The target is an HMA domain-containing protein from a Euryarchaeota archaeon.

Target sequence: MTTEHVLEVVGMTCGGCSARLQRVFMEKSGIISAEVDHEHGRAIIHADDSVTAHDIMEIVQSTGFDVK

Starting antibody Fv, with each chain numbered sequentially: VH: EVQLQQSGAELVKPGASVKLSCTASGFTFTSRSMHWVKQRPEQGLEWIGRINPSDGFTRYDPKFQGKATITADTSSNSAYLQVSSLTSEDTAVYYCARDDEEIYGMAYWGQGTSVTVSS VL: DIQMTQTTSSLSASLGDRVTISCRASQDVDDDLNWYQQKPDGTVKLLIYYADNLASGVPSRFSGSGSGTDYSLTISNLEQEDVATYFCQQEDGGKTTFGGGTKLEIK

Every structure and effect described here is a model's prediction, untested by experiment.

## H:R59L

We begin in CDR-H2, with H: marking the heavy chain, L: the light chain and no prefix the target. H:R59 lies against M26 and hydrogen-bonds to the backbone of M26 and I31. What happens with leucine?

The predicted effect is negative, and the model cannot place the variant on the target with confidence. Leucine is shorter and has no side-chain hydrogen-bond donor, so the likely cost is those backbone bonds.

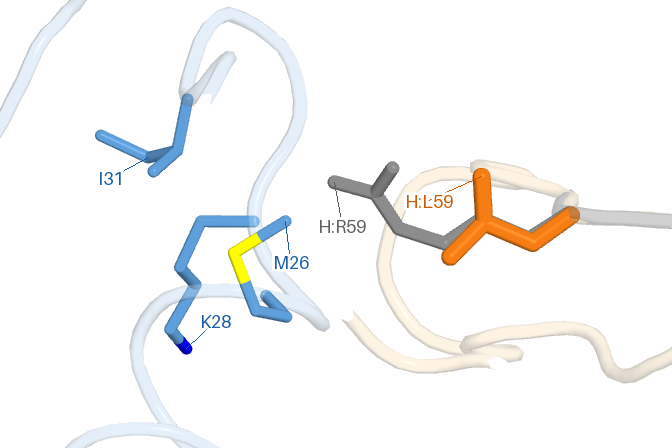
H:R59L laid onto the parent's pose near M26, K28 and I31, with the old side chain gray, the new one orange and target residues blue. Dashes in these pictures mark polar contacts in a single prediction; the description keeps to bonds found in a majority of the models.

## H:G105V

In CDR-H3, H:G105 has no lasting contact with the target, and this variant gives it a valine side chain.

The result is a large predicted gain. Valine itself only grazes R23, but its neighbors shift: H:Y104 settles against R23 and V24, while H:I103 gives up its packing and backbone hydrogen bond with R23. L:D30 also gains a hydrogen bond to H38. Valine is much less flexible than glycine, so it may help by shaping the loop. This becomes the parent sequence.

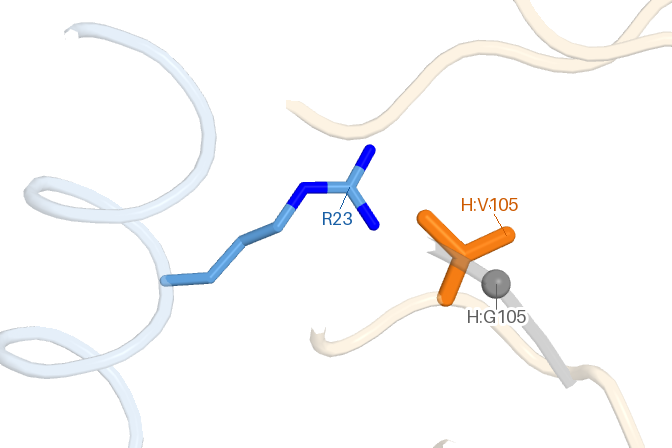
H:G105V beside the target's R23.

## H:D55N

H:D55, in CDR-H2, only brushes S29 in a target loop. Asparagine keeps its size and removes its charge.

This variant is far inferior by the score and has no reliable placement. So faint a contact does not explain the result, though the charge might matter for the loop's conformation or for attraction to the target.

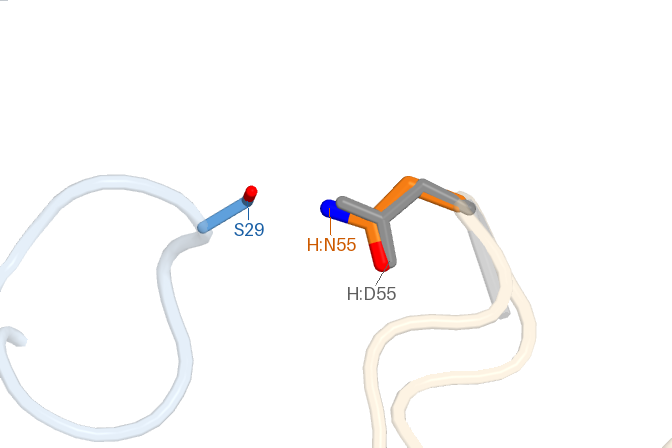
H:D55N laid onto the parent's pose near S29.

## H:R32N

Next comes asparagine in place of H:R32, a CDR-H1 residue in marginal contact with E27.

The variant is predicted to bind more weakly. Asparagine stays at the fringe of E27, and elsewhere L:D92 loses a hydrogen bond to Q22. A positive charge near that glutamate is probably useful even without close contact.

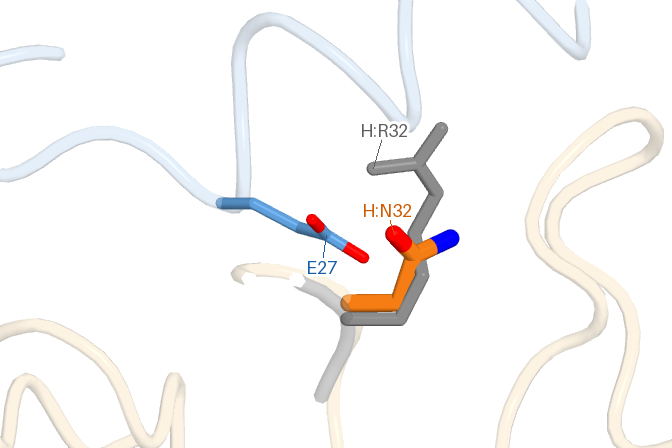
H:R32N near the target's E27.

## L:D32E

In CDR-L1, L:D32 rests against A19 and forms a salt bridge with R23, both on a target helix. Glutamate keeps the charge and adds a methylene group.

We see a large predicted loss, and the binding arrangement becomes uncertain. Charge alone seems insufficient: the longer side chain may not fit beside A19 while still pairing with R23.

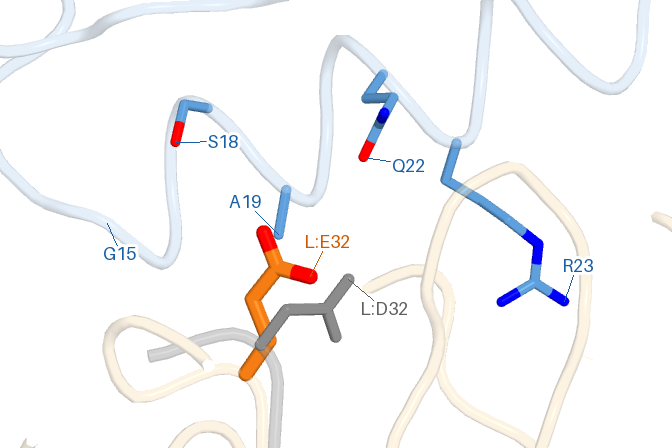
L:D32E among G15, S18, A19, Q22 and R23.

## H:Y104L

Back in CDR-H3, H:Y104 lies across R20, R23, V24 and E27, and its backbone hydrogen-bonds to R23. We exchange the aromatic ring for leucine.

The predicted effect is positive. Leucine keeps the backbone bond and the packing with R20, R23 and V24, but lets go of E27. That glutamate now forms a salt bridge with H:R32 and loses its hydrogen bond to H:S33. A smaller hydrophobic group apparently covers the helix well enough while leaving E27 free for a charged partner. The mutation joins H:G105V in the parent sequence.

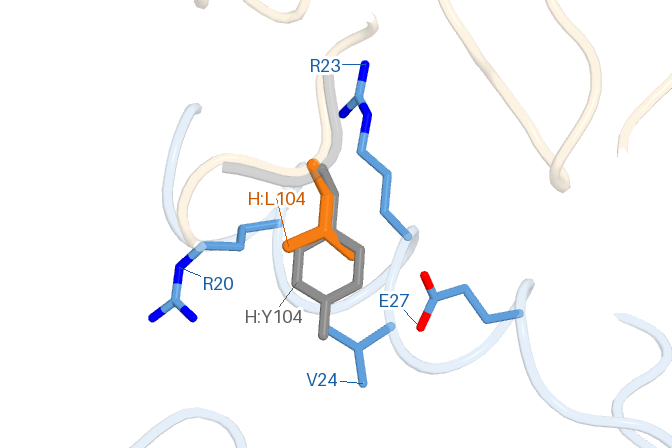
H:Y104L with R20, R23, V24 and E27.

## L:D32E with leucine at H:104

The glutamate mutation now returns in the updated parent sequence, where L:D32 still touches A19 and pairs with R23.

Once more the variant is predicted to bind much more weakly, without a dependable placement. Seeing this in both backgrounds strengthens the inference that side-chain length matters here.

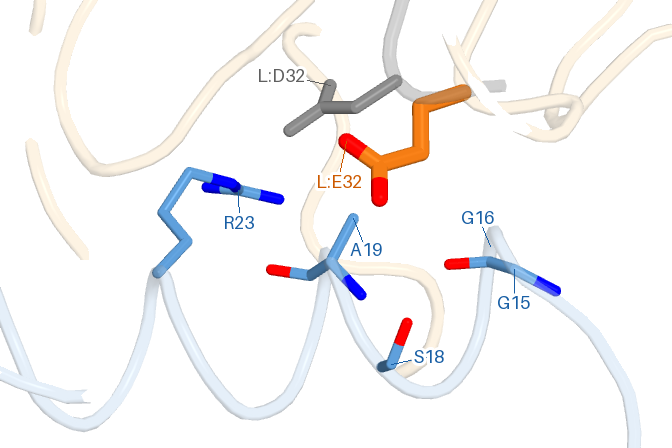
L:D32E among G15, G16, S18, A19 and R23.

## H:R59M

H:R59 still packs with M26 and bonds to the backbone of M26 and I31. This time we try methionine, which is long and flexible.

The predicted effect is strongly negative, and the model is unsure how the proteins meet. Like leucine, methionine offers a nonpolar surface but cannot donate side-chain hydrogen bonds. Together they suggest that arginine's charged tip is what this site needs.

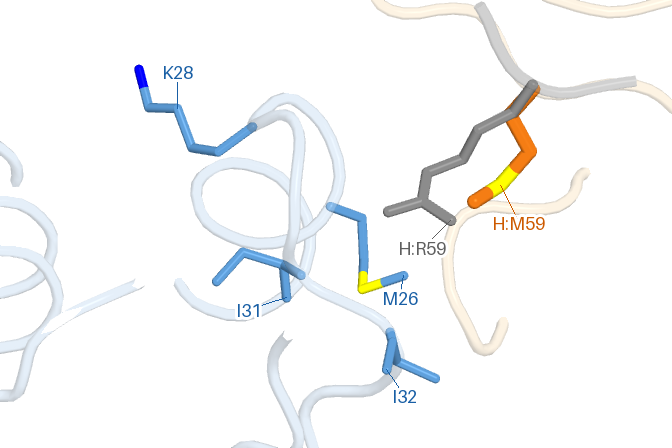
H:R59M laid onto the parent's pose near M26, K28, I31 and I32.

## H:E102I

H:E102, in CDR-H3, makes only glancing contact with R20. Isoleucine turns this acidic position hydrophobic.

The variant is about level by the score, so the parent sequence stays. Isoleucine is just as peripheral to R20, which suggests that neither side chain contributes much.

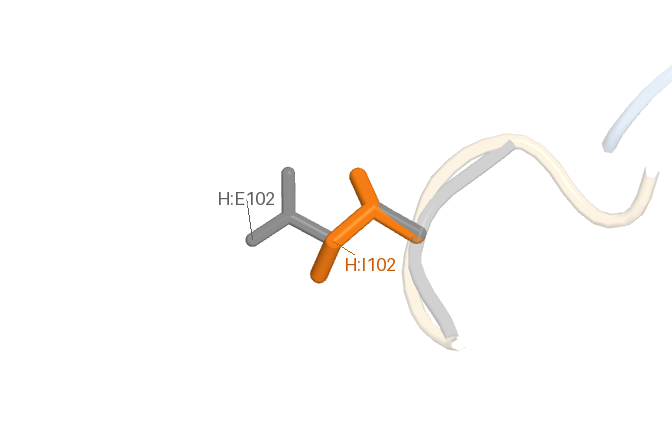
H:E102I, with no target residue close enough to be drawn.

## H:L104S

H:L104 covers R20, R23 and V24 and has a backbone hydrogen bond to R23. Here it shrinks to a polar serine.

That brings a predicted loss. Serine retains both kinds of contact with R23 but no longer packs with R20 or V24, while H:S33 regains its bond to E27. Leucine outdoes both tyrosine and serine, so a medium-sized hydrophobic group seems to suit this patch.

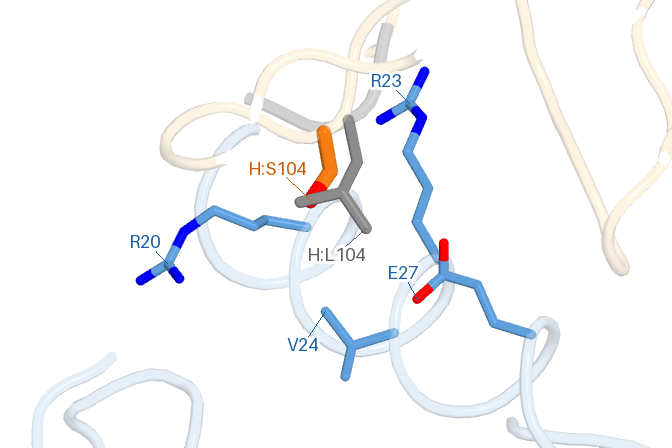
H:L104S with R20, R23, V24 and E27.

## L:D32S

We return to L:D32, with its A19 contact and R23 salt bridge, and substitute a short, neutral serine.

By the score, this variant is greatly inferior. Serine scarcely reaches A19, and the salt bridge is gone. R23 now pairs with H:D99, sits near the like-charged H:R50 and loses contact with L:Y50. H:L104 slips off V24, and E27 trades its H:R32 salt bridge for a hydrogen bond to H:S33. Taken with the glutamate results, this suggests that aspartate's charge and length together hold R23 in place.

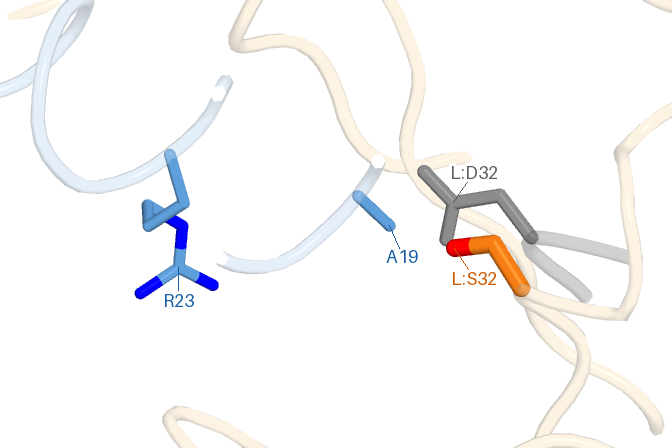
L:D32S beside A19 and R23.

## H:D55Q

H:D55, still only skimming S29, now becomes the longer, neutral glutamine.

The predicted loss is large, and the complex cannot be modelled with confidence. Both amides tried here remove the negative charge, which points to a role for it, although the contacts leave that role unexplained.

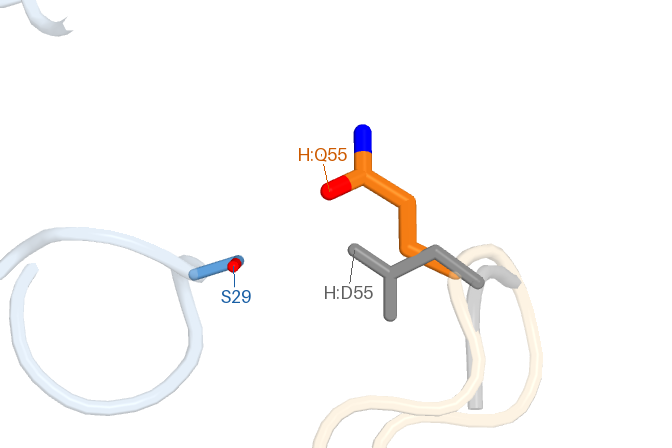
H:D55Q laid onto the parent's pose near S29.

## L:G93Q

In CDR-L3, L:G93 hydrogen-bonds to Q22 through its backbone. Glutamine adds a long polar side chain.

This variant is predicted to bind more tightly. The Q22 bond survives, and glutamine reaches a target strand, lying against S33 and hydrogen-bonding to the backbone of A34. Extending the interface to that strand probably outweighs the hydrogen bond that neighboring L:D92 loses with Q22. We carry the mutation into the parent sequence.

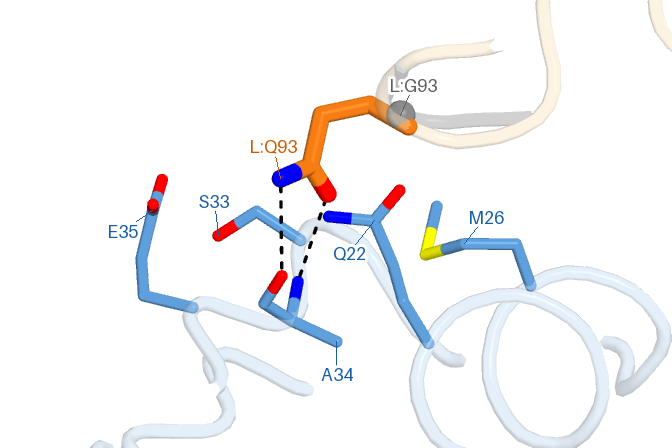
L:G93Q with Q22, M26, S33, A34 and E35.

## L:D92S

Next door, L:D92 now has only a faint contact with Q22. We replace it with serine.

The predicted effect is essentially neutral, and the parent sequence is kept. Serine touches Q22 just as lightly, so the charge appears dispensable in this background.

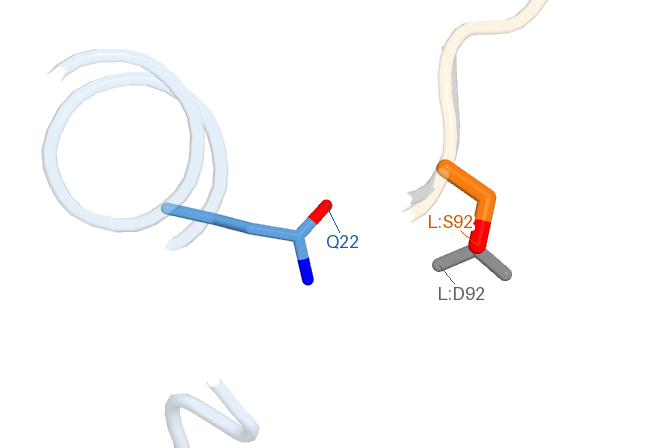
L:D92S near the target's Q22.

## L:D92L

The same aspartate, at the edge of Q22, now gives way to a hydrophobic leucine.

Again there is no real predicted gain or loss, and we keep the parent sequence. Leucine also hardly meets Q22. With acidic, polar and nonpolar residues faring alike, the position looks tolerant.

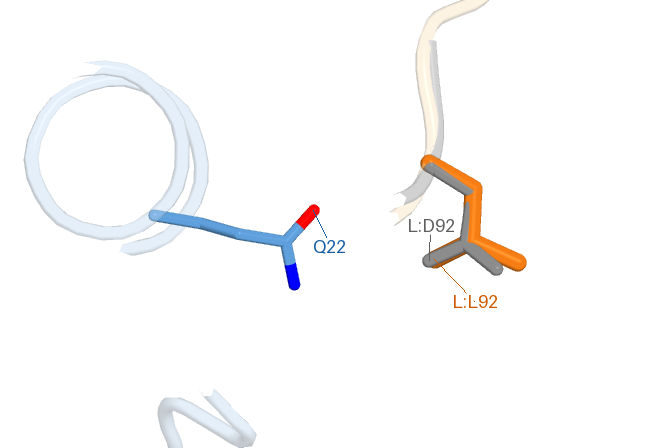
L:D92L near the target's Q22.

## H:F57I

In CDR-H2, H:F57 lies along E27, K28 and S29, where the target helix runs into a loop. Isoleucine is also hydrophobic, but smaller and branched.

The variant is inferior by the score. Only a light touch on S29 remains, and the returning hydrogen bonds from H:S33 to E27 and from L:D92 to Q22 do not make up for it. The broad, flat ring probably spans this surface in a way isoleucine cannot.

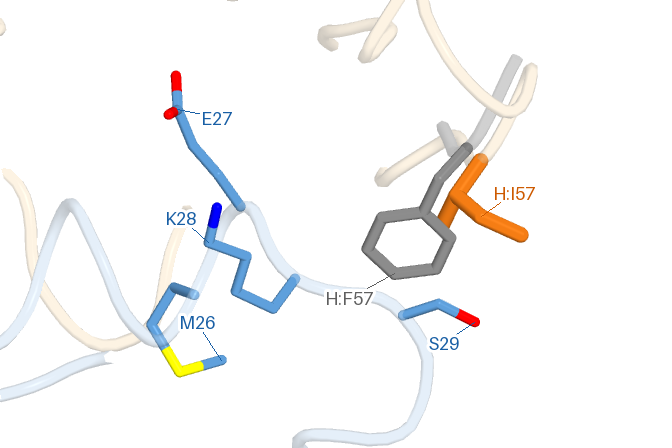
H:F57I with M26, E27, K28 and S29.

## What the target asks of a binder

The best design is H:Y104L+H:G105V+L:G93Q. It is far superior to the starting antibody by the score, and its interface is predicted with confidence.

Final sequence: VH: EVQLQQSGAELVKPGASVKLSCTASGFTFTSRSMHWVKQRPEQGLEWIGRINPSDGFTRYDPKFQGKATITADTSSNSAYLQVSSLTSEDTAVYYCARDDEEILVMAYWGQGTSVTVSS VL: DIQMTQTTSSLSASLGDRVTISCRASQDVDDDLNWYQQKPDGTVKLLIYYADNLASGVPSRFSGSGSGTDYSLTISNLEQEDVATYFCQQEDQGKTTFGGGTKLEIK

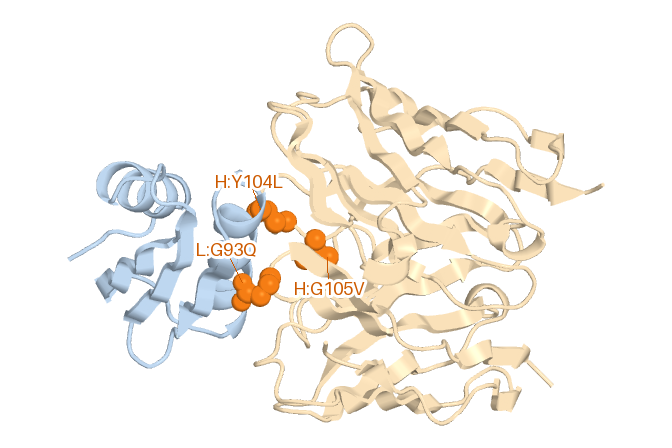
The whole final complex, with the target pale blue, the binder pale orange and the side chains that differ from the start as orange spheres.

The predictions favor a binder built around the helix carrying R23. That arginine pairs with L:D32 and L:E91, with L:Y50 packed alongside, and L:32 does best as a short, acidic aspartate. Over R20, R23 and V24, they favor a medium-sized hydrophobic residue at H:104, with valine at H:105 probably shaping the loop.

Toward the end of the helix, the preferred choices are arginine at H:32 for E27, an aromatic ring at H:57 along E27 to S29, and arginine at H:59 for the backbone of M26 and I31. Glutamine at L:93 extends the interface to the target's S33 and A34. H:102 and L:92 tolerate the mutations tried, without a predicted gain.

The modelled results argue against lengthening or neutralizing L:D32, making H:R59 nonpolar, removing the charge of H:R32, or cutting H:F57 down to isoleucine or H:L104 to serine. They also argue against swapping H:D55 for an amide, a reminder that a residue with little direct contact can still matter.